# Side-chain swaps in a nanobody against a phage head-tail adaptor

The target is a putative SPP1-family phage head-tail adaptor from Bacillota, or possibly one domain of it.

Target sequence: MDIAGLNVRITIQKNETQVDKYGNHTSTWTDYFTCWATCSNQTGTEDEEAEQTVEDDRMDFTVRYSSETAAVVSTKYRILLNDRIYNIDHVDDMGFKRHSLKFHAALVRR

The binder is a nanobody of 122 residues, numbered sequentially rather than by an antibody scheme.

Starting sequence: QVQLVESGGGLVQAGGSLRLSCAASGLTFPILINGWFRQAPGKEREFVAAISIVGRTEYADSVKGRFTISRDNSKNTQYLQMNSLKPEDTAVYYCAAYVDDPENEFDLIEYWGQGTQVTVSS

Modelled complex:
């Protein structure tokens, strides 16, 4: 992973089910791991106009492959960047090149 | 001392099957990625298959549909099921393991087995 390319600080949150001593189940989002990431727009087209970034619901987050990031699955984790929450749609192992993971994510709008 | 030990290689007729195993010992930290590579005489080592700690897999195009990688975390062992074997699958097969380095947050530690010979006769 090229550290010089990391440009934002993200917090990965995990959805955990907690059981109290009375057997009640609750589901909460807790901070799991904070790391540097490279952000990029998911549009992927050469014809994409800059103005469409105003509706930037889609974001790719590229992070270092580590014990913490390798455990991320889209159904149990989400990304917090500043005050924005992104749901992870897909985790891309980048052809198992061993240095980075890409999280394909979508902004949660209120 | 970390060791990866392959087993299950041998001689098999074309169309047959083999199951390779790779057992890891001496690890302090979990394996994040398991992989298999192979090297035929006079050729470069080539990627065959990989599986992540959460079960995501990747295969070389030449083996898709015929080979299946799996792992058993409770035994630190990975497996390569090889079906519909062809003479061109003849090679030394190497298992690999990639482990987080807690003293170097930017690199994974790479371990390799000694290799097991697979020979597919026509």
């Amino acid at each position: 992973m090229d550290i010089a390319g990391l440009n934002v600080r993200i917090t990965i949150q995990k959805n955990e089910t907690q059981v109290d001593k009375y057997g009640n189940h609750t589901s909460t989002w807790t901070d799991y791991f904070t790391c540097w990431a490279t952000c990029s727009n998911q549009t992927g087209t050469e014809d994409e106009e800059a103005e469409q970034t105003v509706e930037d619901d889609r974001m790719d987050f590229t992070v270092r492959y580590s014990s913490e990031t390798a455990a991320v699955v889209s159904t149990k984790y989400r990304i917090l960047l500043n005050d924005r929450i992104y749901n992870i749609d897909h985790v891309d192992d980048m052809g198992f090149k061993r240095h980075s993971l890409k999280f394909h994510a979508a902004l949660v709008r209120r | 001392q970390v060791q990866l030990v392959e087993s299950g290689g041998g001689l098999v007729q074309a169309g047959g099957s083999l199951r390779l195993s790779c057992a890891a010992s001496g690890l302090t930290f979990p394996i994040l990625i398991n992989g298999w590579f192979r090297q035929a005489p006079g050729k470069e080592r080539e990627f065959v298959a990989a599986i992540s700690i959460v079960g995501r897999t990747e295969y070389a195009d030449s083996v898709k549909g015929r080979f299946t990688i799996s792992r058993d975390n409770s035994k630190n062992t990975q497996y390569l099921q090889m079906n519909s074997l062809k003479p061109e699958d003849t090679a030394v097969y190497y298992c690999a393991a990639y482990v987080d380095d807690p003293e170097n947050e930017f690199d994974l530690i790479e371990y390799w087995g000694q290799g097991t010979q697979v020979t597919v006769s026509s």

The site on the target includes Arg64 to Val73, which runs from a strand through loops and a short helix, and a second stretch from Val91 to Leu101. It offers two aromatic side chains, Tyr65 and Phe96, and the charges of Arg64, Glu68 and Asp93. The starting binder meets it with all three binding loops, CDR1, CDR2 and CDR3.

Every structure and binding outcome here is computed, not measured. Each candidate is built on the best design so far, the baseline, and compared with it.

## I33L, Y98N and D100E

Together, I33L, Y98N and D100E strengthen predicted binding. In CDR3, Tyr98 has no steady partner, whereas Asn98 lies against target Phe96 and hydrogen-bonds to its backbone. That ring also trades binder Ala50 and Ser52 for Phe37 and Ala96 as neighbours.

Binder Leu33 keeps the contacts with target Tyr65 and Phe96, and Glu100 keeps the hydrogen bonds to target Ser67 but loses the salt bridge to Arg64. Better seating of Phe96 may explain the gain, though no swap is isolated. All three enter the baseline.

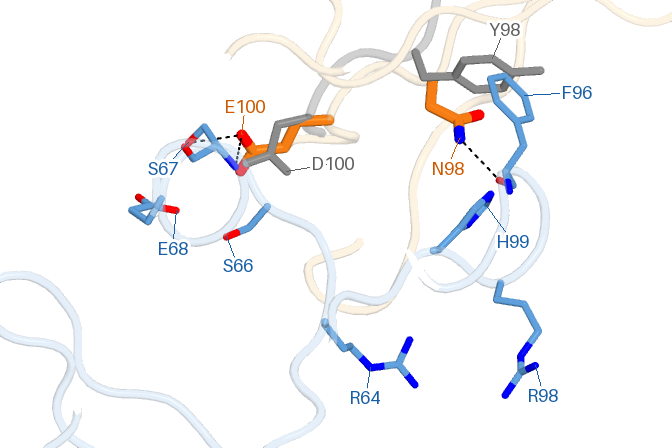
D100E and Y98N, with old side chains in gray, new ones in orange, and target residues including Arg64, Ser67 and Phe96 in blue. These views use one predicted model apiece and draw its polar contacts as dashes; only those that persist from model to model count as bonds in the text.

## L32F, A97S, N98D and L108K

Relative to the baseline, L32F, A97S, N98D and L108K make the predicted interaction far weaker, with no reliable bound arrangement. Binder Leu32 normally rests on target Tyr65, Ser66 and Ser67, and binder Leu108 on Tyr65 and His99. Extra bulk at the first and charge at the second could disturb this packing, as could an aspartate beside target Phe96. The baseline stands.

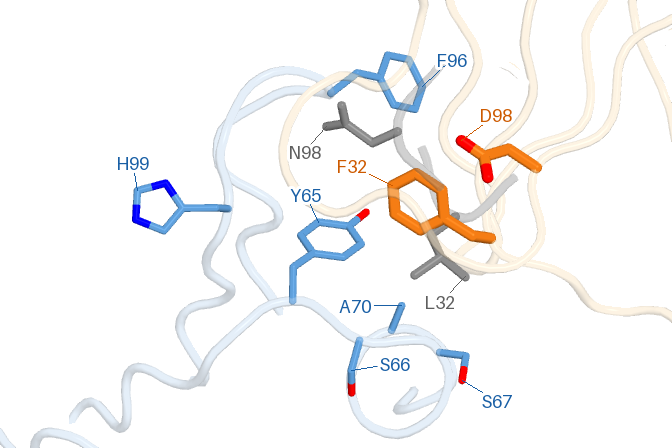
L32F and N98D near target Tyr65, Ser67 and Phe96.

## L33R, S52V and L108F

Here the swaps are L33R, S52V and L108F, and modelled binding is greatly diminished. Binder Leu33 touches both target Tyr65 and Phe96, so arginine would bring a charge into a largely nonpolar spot. Without a trustworthy pose, that cost cannot be separated from those of the other swaps, and none is kept.

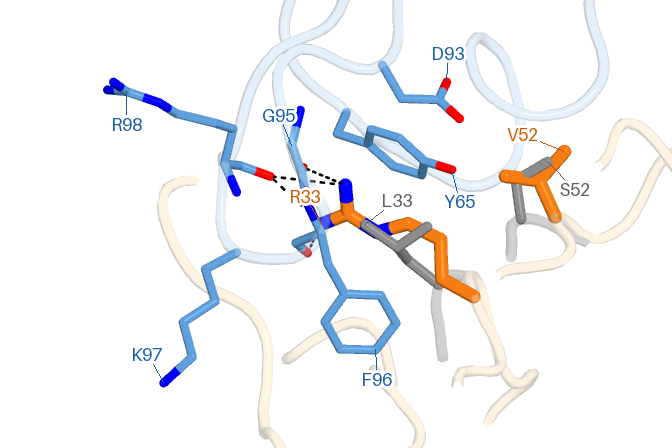
L33R and S52V near target Tyr65, Asp93 and Phe96.

## L32E, S52M, I53M and A96G

With L32E, S52M, I53M and A96G, the binder is predicted to be far looser than the baseline and cannot be placed with confidence. Glycine removes the methyl group that meets target Phe96, glutamate brings charge toward target Tyr65, and Met53 replaces the binder's branched contact with Ala70. Any of these could contribute, and all four swaps are dropped.

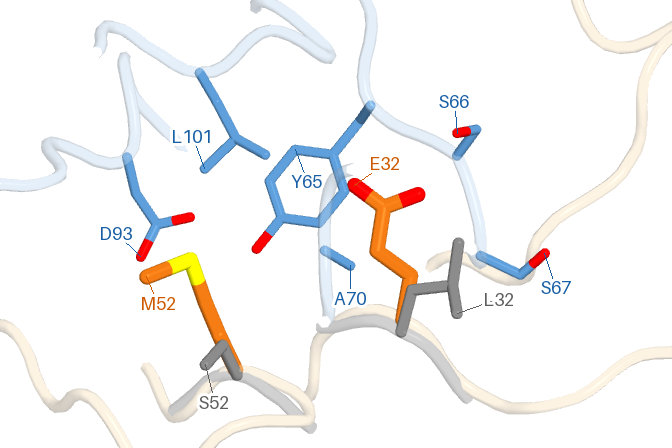
L32E and S52M laid onto the baseline pose, near target Tyr65, Ser67 and Asp93.

## L32K, V54I, E105F and D107E

The candidate carrying L32K, V54I, E105F and D107E is expected to bind much less tightly, and is set aside. In the baseline, binder Val54 fits against target Ala71 and Val73, Asp107 hydrogen-bonds to target His99, and Glu105 has no steady partner. Larger side chains may spoil those contacts, or lysine may be a poor substitute for Leu32, but no dependable structure emerges to decide.

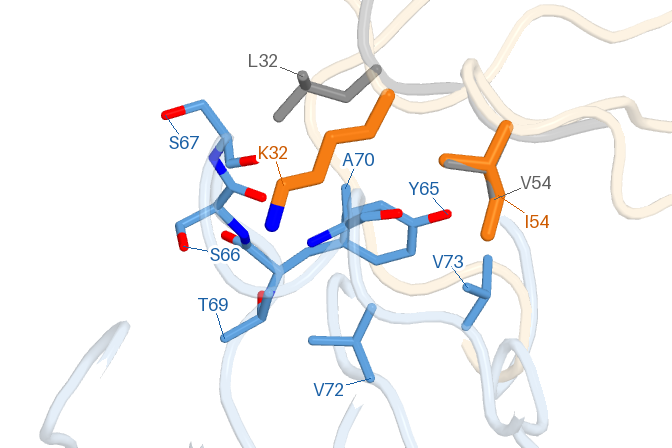
L32K and V54I laid onto the baseline pose, near target Tyr65, Ala70 and Val73.

## S52Y, E100H and L108E

When S52Y, E100H and L108E are introduced, predicted binding is severely weakened and the pose becomes uncertain. Binder Ser52 only grazes target Tyr65 and Asp93, yet there may be no room for a ring. The other swaps put the hydrogen bonds to target Ser67 and the nonpolar cover on Tyr65 at risk. The baseline is unchanged.

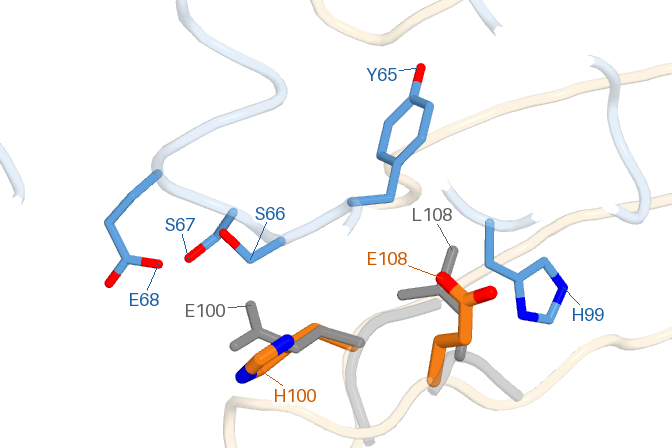
L108E and E100H laid onto the baseline pose, near target Tyr65, Ser67 and His99.

## S52N, R56S, D107T and L108F

Swapping in S52N, R56S, D107T and L108F sharply weakens computed binding, leaving no credible complex. Binder Arg56 lies along target Val91 and forms a salt bridge with Asp93, which a short, neutral serine cannot reproduce. This is one plausible cause, alongside the two swaps next to target His99. Nothing carries forward.

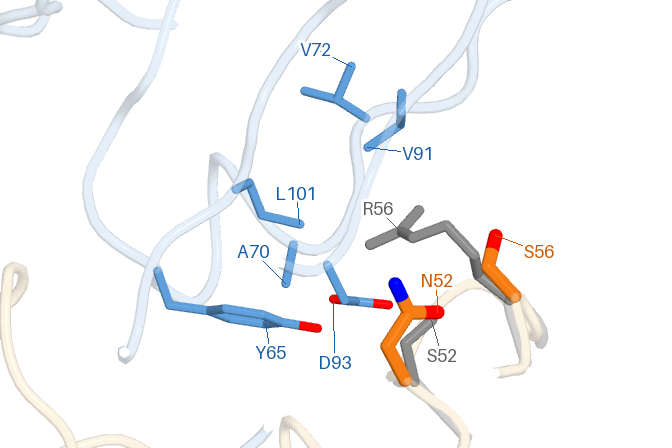
R56S and S52N laid onto the baseline pose, near target Tyr65, Val91 and Asp93.

## L32F

Compared with the baseline, L32F alone makes the predicted interaction far weaker. Leucine fits against target Tyr65, Ser66 and Ser67, while the phenylalanine version finds no convincing pose. Both are hydrophobic, so size and shape probably matter at this CDR1 position. The swap could by itself account for the earlier loss that included it. Leu32 stays.

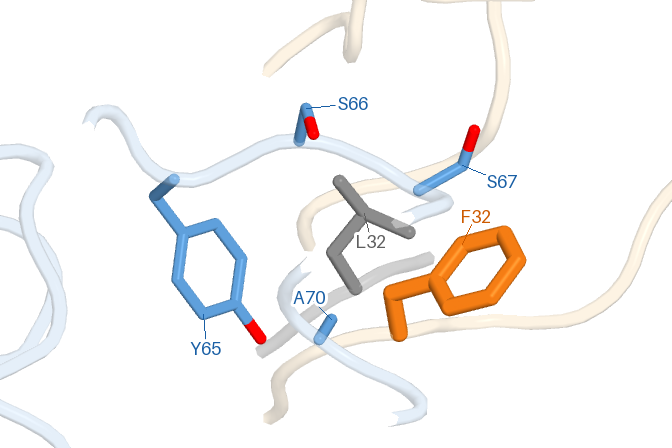
L32F beside target Tyr65, Ser66, Ser67 and Ala70.

## N34M, S52R and E100Y

This candidate combines N34M, S52R and E100Y, and modelled binding falls steeply. Binder Asn34, which just brushes target Phe96, and binder Ser52 both grow, while position 100 loses its carboxylate near target Ser67. Crowding or lost hydrogen bonds may be responsible, but the pose is too uncertain to tell. The baseline holds.

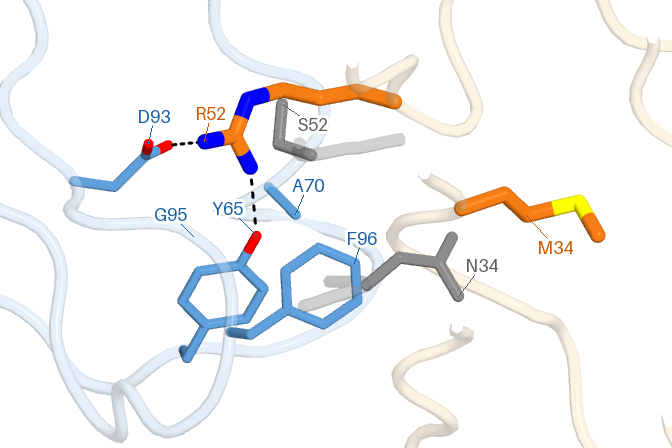
S52R and N34M near target Tyr65, Asp93 and Phe96.

## L33N, E100Q, D107L and L108P

With L33N, E100Q, D107L and L108P, the predicted grip is far looser, and no clear pose remains. Two binder leucines that cover target Tyr65 disappear, and Leu107 has no side-chain group to hydrogen-bond with target His99. Proline may also reshape CDR3. The set is discarded.

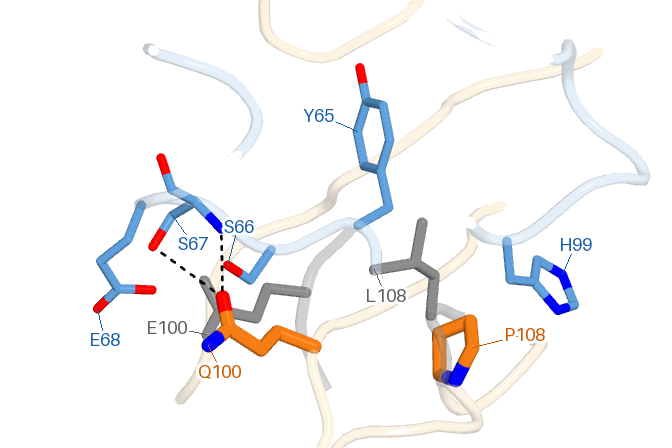
E100Q and L108P near target Tyr65, Ser67 and His99.

## L32P

The L32P candidate is predicted to bind far less tightly than the baseline and is not kept. It has no well-defined placement on the target. Proline restricts the backbone and lacks leucine's reach toward target Tyr65, Ser66 and Ser67. Since a larger and a smaller residue each fare badly alone, the position appears to need a particular fit.

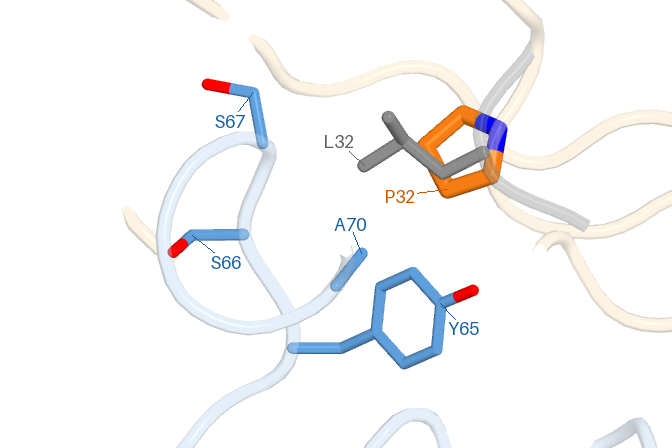
L32P beside target Tyr65, Ser66, Ser67 and Ala70.

## G35I, S52M, N98R and L108S

When G35I, S52M, N98R and L108S go in, computed binding is greatly weakened. Binder Gly35 and Asn98 both border target Phe96, so large replacements could crowd the ring, while Ser108 offers target Tyr65 little surface. No reliable structure is available to check either idea, and the baseline remains.

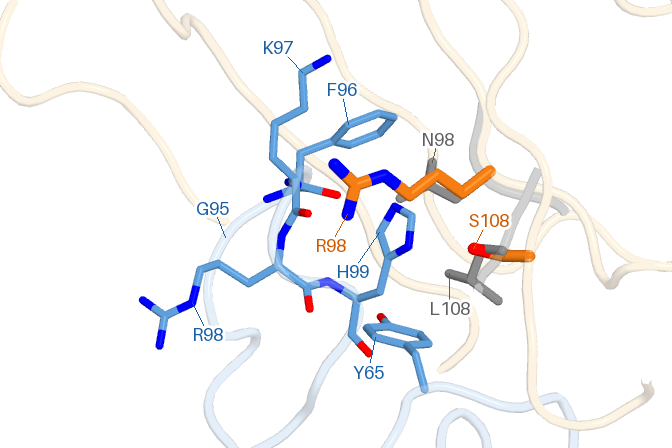
N98R and L108S laid onto the baseline pose, near target Tyr65, Phe96 and His99.

## L108I

L108I in the binder strengthens predicted binding. Isoleucine touches the same target residues as leucine, Tyr65 and His99, and the differences appear elsewhere. Binder Leu33 reaches target Gly95, Ala50 regains target Phe96, and Arg56 recovers a hydrogen bond to the backbone of target Val72 that the starting design has.

Meanwhile, binder Asn98 loses its hydrogen bond to target Phe96, and Glu110 its salt bridge to target Lys97. Moving the side chain's branch point may let the interface settle differently. Ile108 joins the baseline.

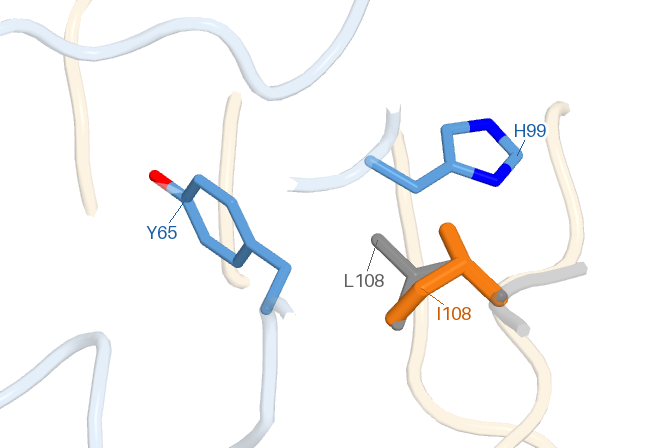
L108I beside target Tyr65 and His99.

## L32F, L33I and E110M

Relative to the new baseline, L32F, L33I and E110M make the modelled interaction much weaker, with no settled pose. Methionine gives up binder Glu110's hydrogen bond to target His99, while Ile33 restores a starting residue. L32F is the leading suspect, given its effect alone. None is retained.

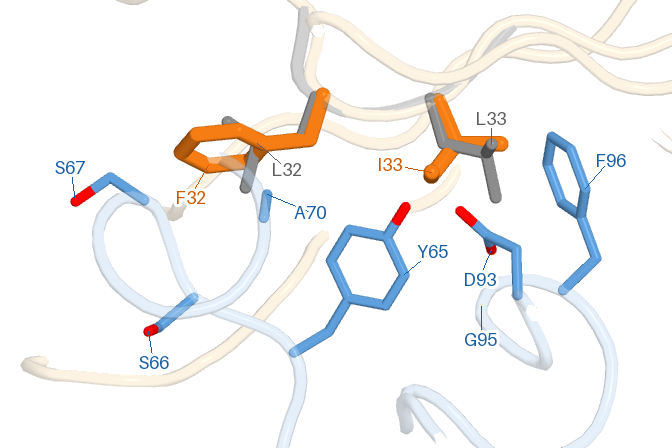
L33I and L32F laid onto the baseline pose, near target Tyr65, Ser67 and Phe96.

## N34Y, E58N, N98L and I108L

Here N34Y, E58N, N98L and I108L come together, and predicted binding is enhanced. Binder Asn98 touches target Phe96 and, in this baseline, hydrogen-bonds to the Gly95 backbone. Leu98 exchanges that bond for broad packing across target Tyr65, Gly95, Phe96 and His99.

Binder Asn58 keeps the hydrogen bond to the backbone of target Asp93 while removing a negative charge near Asp92, which may relieve repulsion. Binder Tyr34 only skims Phe96, and Leu108 has the same partners as isoleucine. All four swaps enter the baseline.

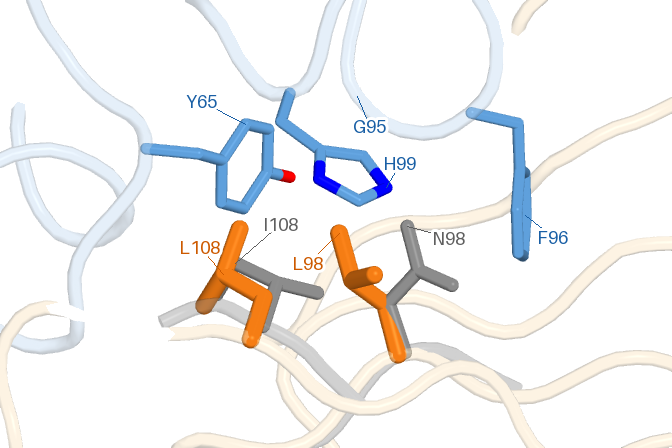
N98L and I108L among target Tyr65, Gly95, Phe96 and His99.

## L98N

With L98N, the binder is predicted to be looser than the baseline. Asparagine retains contact with target Phe96 but loses Tyr65, Gly95 and His99, and binder Leu33 loses target Asp93. This single reversal supports a contribution from Leu98 itself, probably because its nonpolar side chain spans both stretches of the site. Leucine stays.

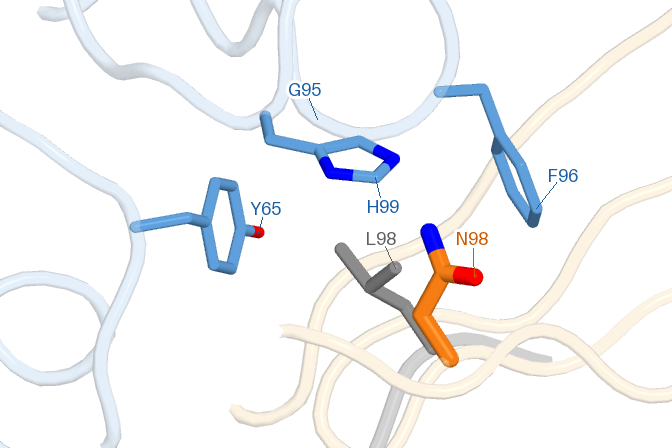
L98N among target Tyr65, Gly95, Phe96 and His99.

## R56P

The R56P candidate is expected to bind far less tightly, and its position on the target is unresolved. Binder Arg56 supplies a salt bridge to target Asp93, a hydrogen bond to the Val72 backbone and packing against Val91. Proline has neither the charge nor the reach, and may also distort CDR2, so the cause could be lost contacts or loop shape. Arginine stays.

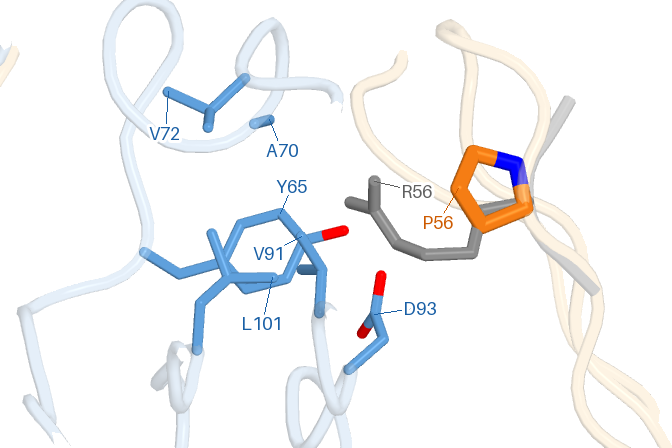
R56P laid onto the baseline pose, near target Val72, Val91 and Asp93.

## P30R, Y34N, P102E and F106D

When P30R, Y34N, P102E and F106D are introduced, predicted binding is essentially unchanged. Binder positions 30 and 102 have no lasting target contact before or after, and position 34 remains marginal. Binder Phe106 leans on target Arg64 and hydrogen-bonds to it through its own backbone, whereas Asp106 forms a salt bridge with it. The exchange may be roughly even, and the baseline is kept.

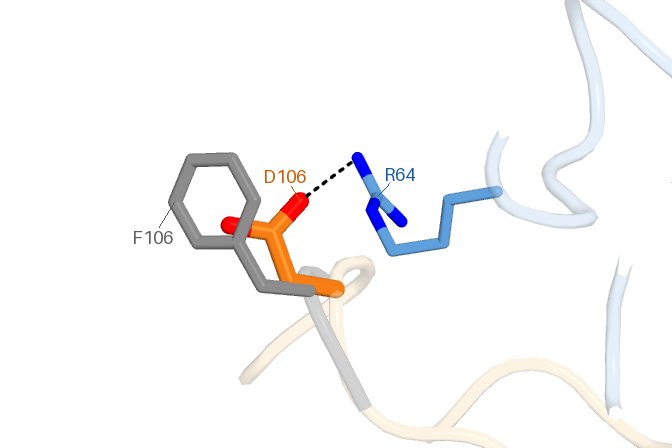
F106D beside target Arg64.

## L32V, Y34K, A97L and L108R

Together, L32V, Y34K, A97L and L108R greatly weaken modelled binding, and no dependable pose results. Valine shortens one contact with target Tyr65 and arginine adds charge at another, while Lys34 and Leu97 alter the binder's fringe around target Phe96. Their effects cannot be separated, and none is adopted.

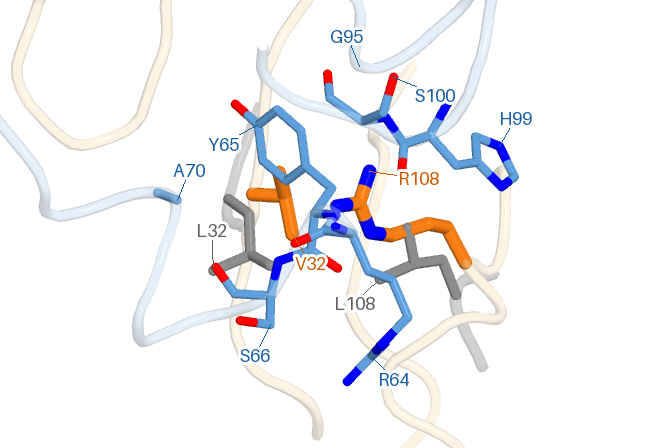
L32V and L108R laid onto the baseline pose, near target Arg64, Tyr65 and His99.

## The resulting design

The best design is the baseline formed by N34Y, E58N, N98L and I108L. Its net changes from the start are I33L, N34Y, E58N, Y98L and D100E. It is predicted to bind far better than the starting nanobody, with a confidently modelled interface.

Final sequence: QVQLVESGGGLVQAGGSLRLSCAASGLTFPILLYGWFRQAPGKEREFVAAISIVGRTNYADSVKGRFTISRDNSKNTQYLQMNSLKPEDTAVYYCAALVEDPENEFDLIEYWGQGTQVTVSS

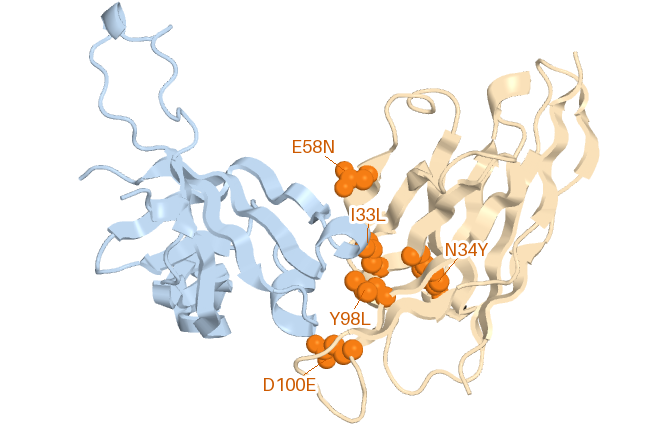
The final complex, with the target in pale blue, the binder in pale orange and side chains that differ from the start as orange spheres.

## What this target wants from a binder

The predictions favor medium-sized aliphatic side chains around target Tyr65 and Phe96. Binder leucines 32, 33, 98 and 108 surround the tyrosine, and Leu33 and Leu98 join Phe37, Ala50 and Ala96 around the phenylalanine. Single swaps support leucine at 32 and 98. Position 108 accepts leucine or isoleucine, with isoleucine ahead in the one direct comparison.

Around this core, the favored design pairs binder Arg56 and a neutral Asn58 with target Asp93, Glu100 with target Ser67, and Glu110 with target His99. Binder Ile53 and Val54 add nonpolar cover over target Ala70, Ala71 and Val73. Of these outer contacts, only Arg56 is tested alone. Binder positions 30, 34, 102 and 106 appear more tolerant.

The predictions disfavor phenylalanine or proline at binder position 32, proline at 56, and asparagine in place of leucine at 98. Charge at 32, 33, 98 or 108 and anything larger than serine at 52 also look risky, although that evidence comes only from combined swaps.